Side-chain choices in an antibody Fv against ribosomal protein bL17

The starting design is an antibody Fv that sits against a mostly helical surface of bL17, a protein of the bacterial large ribosomal subunit.

Target: MRHSKKRNKLSRTASHRESLLSNLSKQLIEHERIKTSQAKAKAVKPEVEQLITLAKRGDLHARRQALATLHNDKFIVHKLFDEVAPRYATRPGGYTRIIKLGPRRSDSTEMVYLELV

Starting design: VH: QVQLVQSGAEVKKPGASVKVSCKASGYNFTGMYMNWVRQAPRQGLEWMGMINPYNGDTRYAQKFKDRVTMTRDTSTSTVYMELSSLRSEDTAVYYCARGGSVDTYWPSGYWGQGTLVTVSS VL: DIVMTQTPLSLSVTPGQPASISCRSSESLLNSSGFTLLYWYLHKPGQPPQLLIYLVSKRRSGVPDRFSGSGSGTDFTLKISRVEAEDVGVYYCMQTLKAPFTFGGGTKVEIK

Predicted starting complex, target first:
């Protein structure tokens, strides 16, 4: 069935995309600057900024939510709450920026740095 | 910015007590353990114990259990370490050090500046 | 109590040369969640200890990449690929698997 096959393909593709974006979120939190496509950066930016806002609360419920979002990655959650979020205690938002690098030669994909402010 | 600011140096006689304070700022005070670590002259680092600032629960190293008391004041975001029945070997620099979350014991990179306590007869 | 043993007790290193510090624990530092709870600190006189490495090998933000940690179980190593003047001090390994949390005896690193 075309609809069943298409639905299964989209489900696998969506799961694969979610995993890649989660990995990019972890990479940004760990390394504080990553090189990626502009499309991926725009997709990841709001998620990482929401995580930082959550970590600024610093309570147990915030930590549980962060663990769920980051697939129980205790190291990344530790770094988020211990090192990253305290930097932004007085900043209401805008914790990341996108720096355009221009198109990648192989396929003209717009490349950027995504970094913590 | 996370800061841990400790009270000033103290000179004490044997048998006295000392109470060192550590005021925390720049983070959710009750969400992180606070540790106390000391270093005597020409010796290594020694963990004394920790306090959970959320509920006040403490764990002390057995060596200090009968002489140390750790408390906190959530209204001032301050932890205290009191060491009683001081001896000359208690001469040391005392540090507060922030741990990770209250559900892990992972260390933090944030330490107070240290408080020199000198015990002399 | 978990005993942490460091070797050597001191190193005298020519600037730009590598240094290697060993830490051995009396029992495995692997916890039930699969993390190995071993850390490295640098302590310079007049300053508080500085956390360099979490969890065997994870550098703290701002720590130069010339510092690297490795190991597993009970045997751990801190390497400095090119020692610089600012690296002088006493290095400690530390564990948080079981209270009391314990430090190694320290390794003093000096420049020749």
């Amino acid at each position: 069935m075309r609809h069943s096959k298409k639905r299964n393909k989209l489900s696998r593709t969506a799961s694969h995309r979610e995993s890649l974006l989660s990995n990019l979120s972890k990479q940004l939190i760990e390394h504080e600057r990553i090189k990626t496509s502009q499309a991926k950066a725009k997709a990841v930016k709001p998620e990482v900024e929401q995580l930082i806002t959550l970590a600024k609360r610093g309570d147990l419920h915030a930590r549980r939510q962060a663990l769920a979002t980051l697939h129980n990655d205790k190291f990344i959650v530790h770094k988020l709450f211990d090192e990253v979020a305290p930097r932004y205690a007085t900043r209401p938002g805008g914790y990341t920026r996108i720096i355009k690098l221009g198109p990648r030669r192989s396929d003209s994909t717009e490349m950027v740095y995504l970094e913590l402010v | 910015q996370v800061q841990l600011v400790q009270s000033g140096a103290e000179v004490k006689k044997p048998g006295a007590s000392v109470k060192v304070s550590c005021k925390a700022s720049g983070y959710n005070f009750t969400g992180m353990y606070m540790n106390w670590v000391r270093q005597a002259p020409r010796q290594g680092l020694e963990w004394m114990g920790m306090i959970n600032p959320y509920n006040g629960d403490t764990r002390y190293a057995q060596k200090f259990k009968d002489r140390v008391t750790m408390t906190r004041d959530t209204s001032t975001s301050t932890v205290y370490m009191e060491l009683s029945s001081l001896r000359s070997e208690d001469t040391a620099v005392y540090y507060c050090a922030r741990g990770g979350s209250v559900d892990t014991y992972w260390p933090s990179g944030y330490w107070g500046q240290g408080t020199l306590v000198t015990v002399s007869s | 109590d978990i005993v942490m043993t460091q070797t050597p007790l001191s190193l005298s290193v020519t600037p730009g040369q590598p240094a290697s510090i060993s830490c051995r624990s009396s029992e495995s530092l692997l916890n039930s969640s699969g993390f190995t709870l071993l850390y490295w600190y640098l302590h310079k006189p007049g300053q508080p200890p500085q956390l360099l490495i979490y969890l065997v090998s994870k550098r703290r933000s701002g720590v130069p990449d010339r510092f690297s940690g490795s190991g597993s179980g009970t045997d751990f190593t801190l390497k400095i690929s090119r020692v610089e003047a600012e690296d002088v001090g006493v290095y400690y390994c530390m564990q948080t698997l079981k209270a009391p949390f314990t430090f190694g005896g320290g390794t003093k690193v000096e420049i020749k």

Numbering is sequential along each chain, and binder residues are marked heavy or light. In CDR-H3, heavy W106 rests against target K74, F75 and H78, while heavy R98, S108 and Y110 gather around target D82. Heavy N28 reaches target R57 and G58. Light Y54 and the adjoining CDR-L2 cover target F75 and E83, with light K58 forming a salt bridge to target E30.

All structures and binding outcomes here are computed predictions, not measurements. Each step starts from the parent, the best design so far.

1. Problem: What does heavy M32→F do in CDR-H1? Solution: The variant is predicted to bind more tightly and becomes the parent. Methionine only grazes target R63, F81 and D82, whereas phenylalanine settles against target G58 and F81, probably filling the space better. Heavy D103 also gains a salt bridge to target R63.

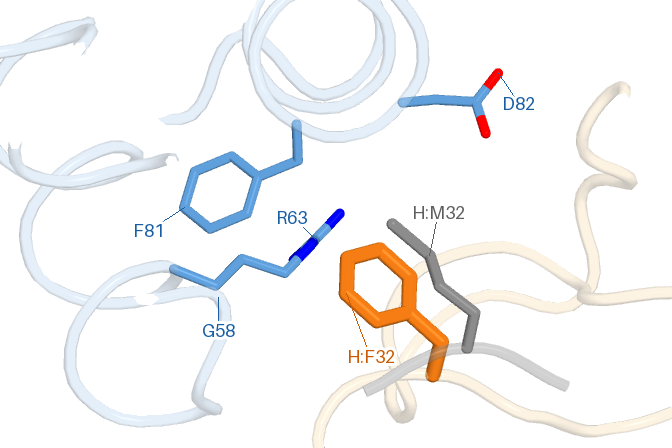
Heavy M32→F beside target G58, R63, F81 and D82, with the old side chain gray, the new one orange and target residues blue. Only one of the repeated predictions is pictured each time, with dashes for its possible hydrogen bonds; the description keeps to bonds found in a majority of the models.

2. Problem: How do heavy R98→G and G109→R fare together? Solution: They are predicted to be strongly deleterious. The first removes a salt bridge to target D82, and the second puts bulk where glycine just reaches that residue. Either could be responsible, and the variant cannot be placed reliably.

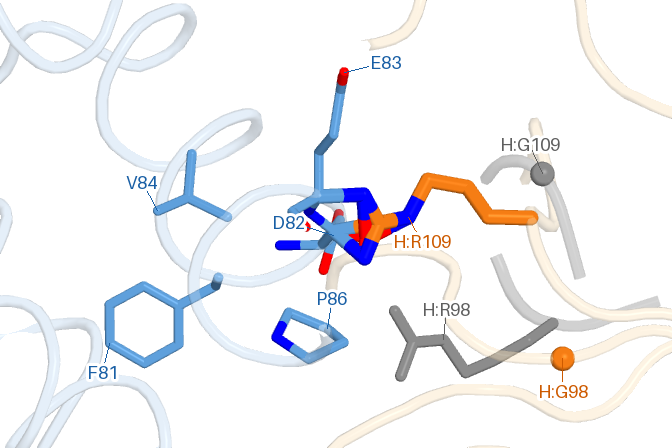
Heavy R98→G and G109→R near target F81, D82, E83 and P86.

3. Problem: What follows from heavy V102→F in CDR-H3? Solution: Predicted binding is weaker, so the parent stays. Valine brushes target L60, but the larger ring finds no consistent partner here, and heavy D103 loses its packing against target R63.

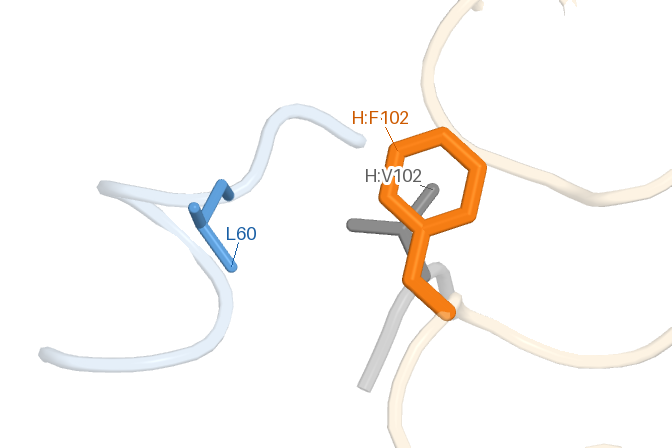
Heavy V102→F with target L60.

4. Problem: What is the effect of heavy Y110→K? Solution: This variant is predicted to bind far more weakly. Tyrosine lies against target D82 and P86 and hydrogen-bonds to the D82 backbone. The new pose is uncertain, but a flexible positive side chain apparently cannot replace the ring and hydroxyl, even beside an acid.

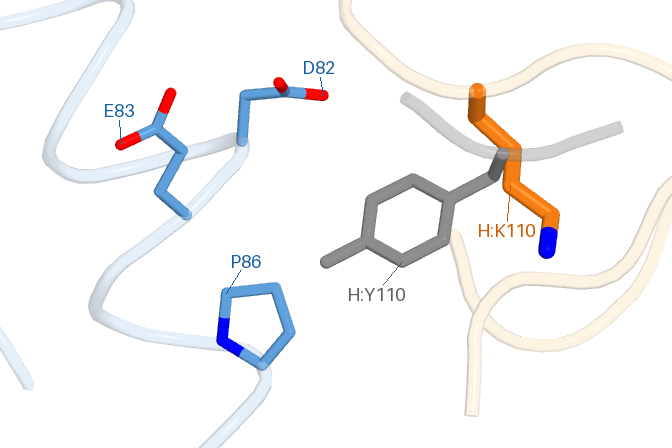
Heavy Y110→K with target D82, E83 and P86.

5. Problem: How does the framework substitution light Y54→L turn out? Solution: It is predicted to be beneficial and is carried forward. Tyrosine contacts target F75, H78 and E83, hydrogen-bonding to the last, while leucine only skims H78 and E83. These contacts do not explain the gain.

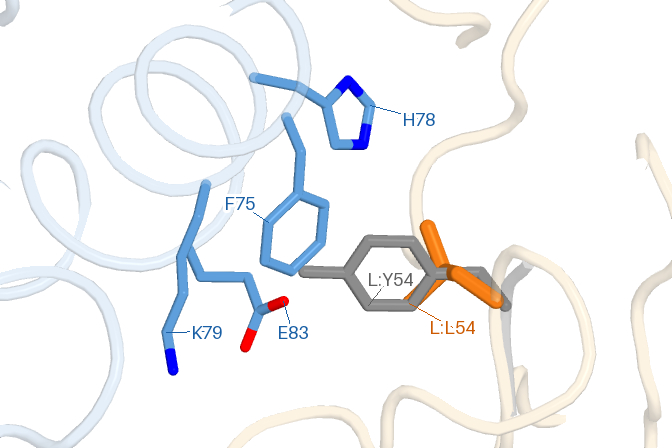
Light Y54→L among target F75, H78, K79 and E83.

6. Problem: What happens with heavy G109→H? Solution: Much weaker binding is predicted, with no dependable pose. Glycine makes only marginal contact with target D82, so a side chain may crowd the site or disturb the loop's backbone. That reading also fits step 2.

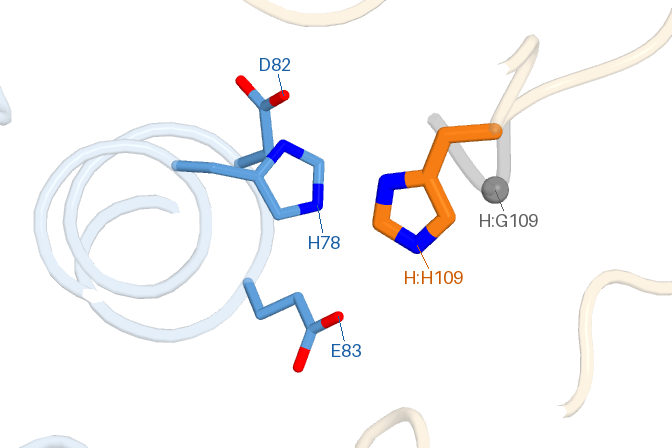
Heavy G109→H near target H78, D82 and E83.

7. Problem: What does the added methyl of heavy G100→A change? Solution: The substitution is predicted to be deleterious. Alanine firms up a faint contact with target H78 and gains a backbone hydrogen bond to target R63. However, heavy D103 loses its salt bridge to target R63, and heavy P107 its backbone hydrogen bond to target H78. Those losses may outweigh the local gain.

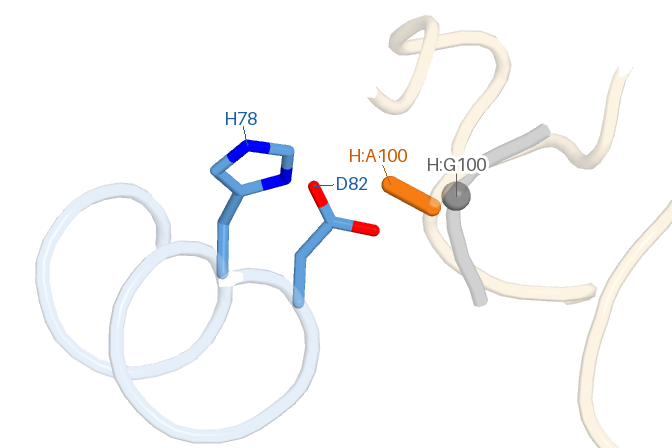
Heavy G100→A with target H78 and D82.

8. Problem: How does heavy F32→S with heavy Y110→H compare with the parent? Solution: It is predicted to bind more weakly. Serine gives up the packing against target G58, histidine keeps only a trace of tyrosine's contact with target D82, and heavy S101 and D103 lose bonds to target R63. New hydrogen bonds from heavy Q1 and R98 to the target backbone apparently do not compensate. The cost cannot be assigned to either substitution alone.

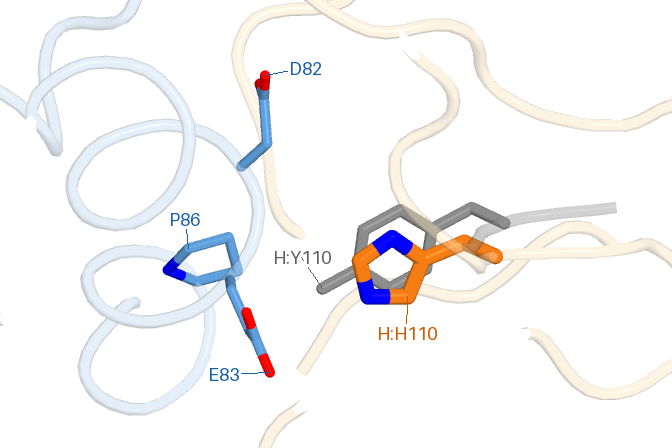
Heavy Y110→H beside target D82, E83 and P86.

9. Problem: What comes of pairing heavy P107→N and S108→H? Solution: The pair is predicted to be highly deleterious, and its placement is unresolved. In the parent, the proline backbone hydrogen-bonds to target H78 and the serine lightly meets target D82. Lost rigidity, added bulk or both could unsettle the loop.

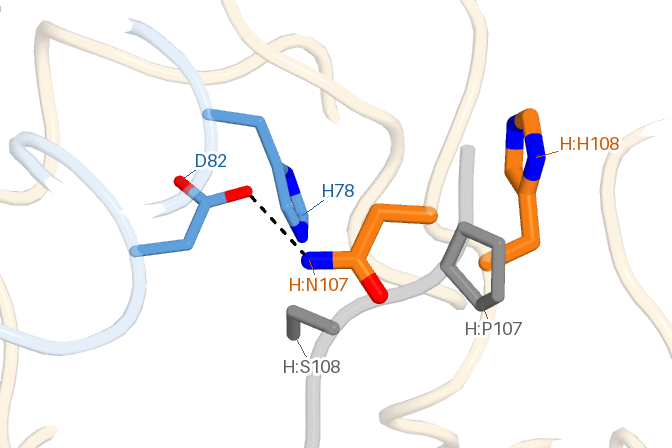
Heavy P107→N and S108→H with target H78 and D82.

10. Problem: What about heavy S108→N alone? Solution: Predicted binding is far weaker, and no trustworthy pose emerges. Serine's contact with target D82 is slight, and asparagine is also polar, so size may be what matters, consistent with step 9.

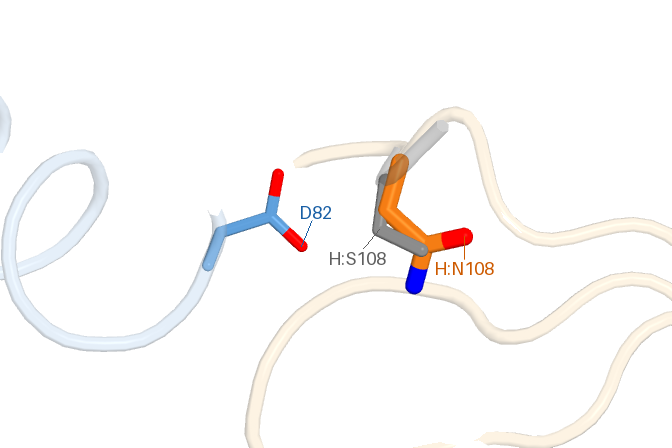
Heavy S108→N, overlaid on the parent's pose, with target D82.

11. Problem: How does heavy G31→D affect the design? Solution: The variant is predicted to bind much more weakly. Glycine grazes target G58, and aspartate adds only glancing contacts with target D59 and R63. The binder shifts, losing packing from heavy N28 and D103 and a salt bridge between light R60 and target D82. Crowding, or repulsion from target D59, may be the cause.

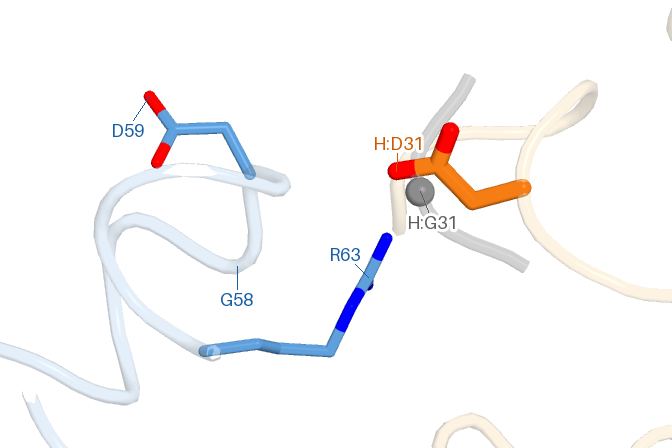
Heavy G31→D near target G58, D59 and R63.

12. Problem: What does light S61→D do in CDR-L2? Solution: It is predicted to be severely deleterious. Serine hydrogen-bonds to target E32, E83 and R87. The variant's contacts cannot be read with confidence, but the two glutamates would plausibly repel an aspartate.

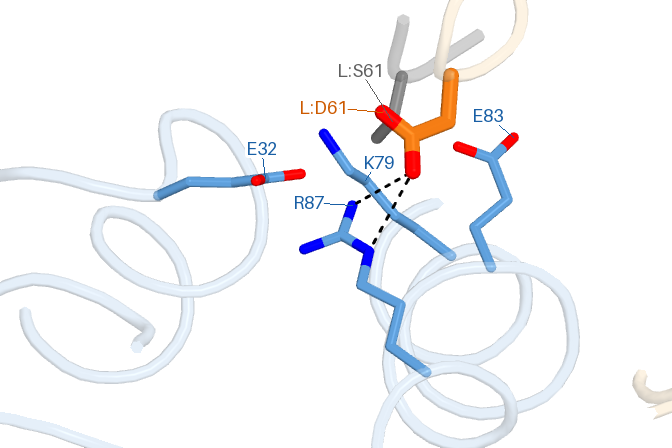
Light S61→D among target E32, K79, E83 and R87.

13. Problem: What results from light S33→W plus light R60→M? Solution: Weaker binding is predicted, leaving the step 5 design as parent. Tryptophan makes fuller contact with target K74 than serine does, while methionine stays against target E83 but forfeits the salt bridge to target D82. Light L54 replaces light L55 against target F75, and heavy P107 loses its bond to target H78. The lost polar contacts may dominate, though neither substitution is isolated.

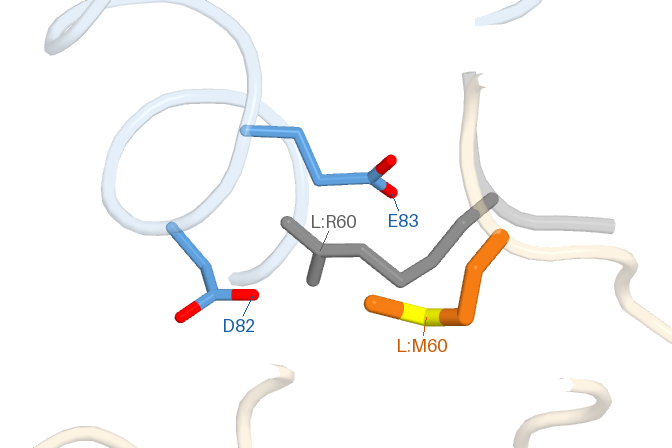
Light R60→M with target D82 and E83.

14. Problem: How does heavy V102→F fare alongside light S33→D? Solution: The combination is predicted to bind more tightly, and both are kept. Phenylalanine extends valine's contact with target L60 to D59 and R63, and aspartate turns a faint contact with target K74 into packing and a salt bridge. Light F35 also reaches target F75, although heavy S101 and D103 lose packing against target R63. Since phenylalanine was predicted to be deleterious in step 3, its fit may depend on light D33, light L54 or both. Neither substitution can take sole credit.

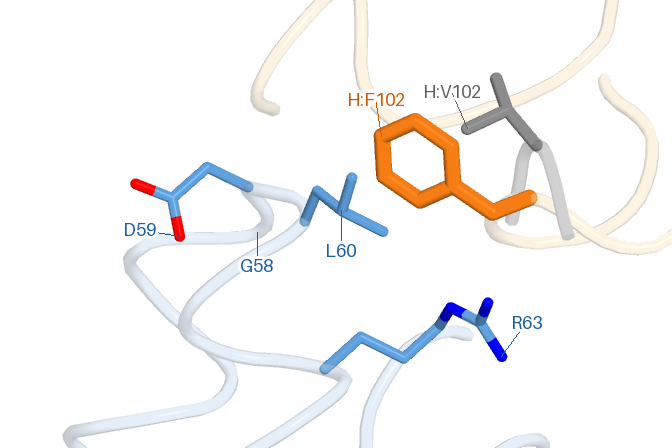
Heavy V102→F beside target G58, D59, L60 and R63.

The best design overall carries heavy M32→F and V102→F with light S33→D and Y54→L. Its interface is modelled with confidence, and it is predicted to bind far more tightly than the start.

Final design: VH: QVQLVQSGAEVKKPGASVKVSCKASGYNFTGFYMNWVRQAPRQGLEWMGMINPYNGDTRYAQKFKDRVTMTRDTSTSTVYMELSSLRSEDTAVYYCARGGSFDTYWPSGYWGQGTLVTVSS VL: DIVMTQTPLSLSVTPGQPASISCRSSESLLNSDGFTLLYWYLHKPGQPPQLLILLVSKRRSGVPDRFSGSGSGTDFTLKISRVEAEDVGVYYCMQTLKAPFTFGGGTKVEIK

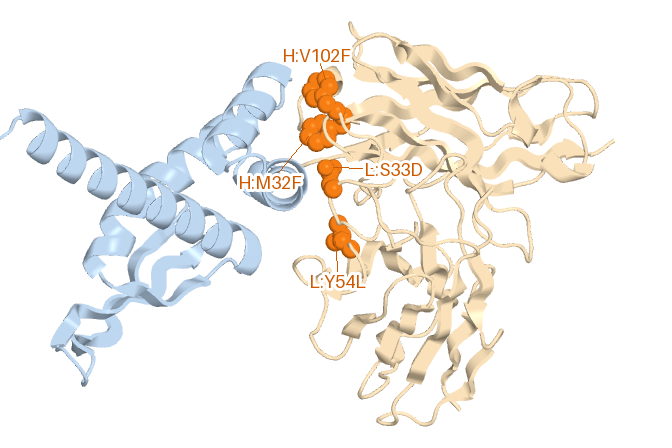
The whole final complex, with the target pale blue, the binder pale orange and side chains that differ from the start as orange spheres.

Against this surface, the predictions favor aromatic packing supported by matched charges. Heavy W106 and light F35 cover target K74 and F75, heavy F32 meets target F81, and heavy Y110 lies against target D82. Salt bridges join heavy R98 to target D82, heavy D103 to target R63, and light K58 to target E30. Leucine is preferred to tyrosine at light 54, while heavy F102 and light D33, facing target L60 and K74, are supported only as a pair.

The predictions also favor keeping heavy G31, G100, S108 and G109 small, however little they touch, and retaining a neutral hydrogen-bonding serine at light 61. They disfavor acids beside target D59 or E83, replacing heavy Y110, and local gains that come at the cost of CDR-H3's bonds to target R63 and H78.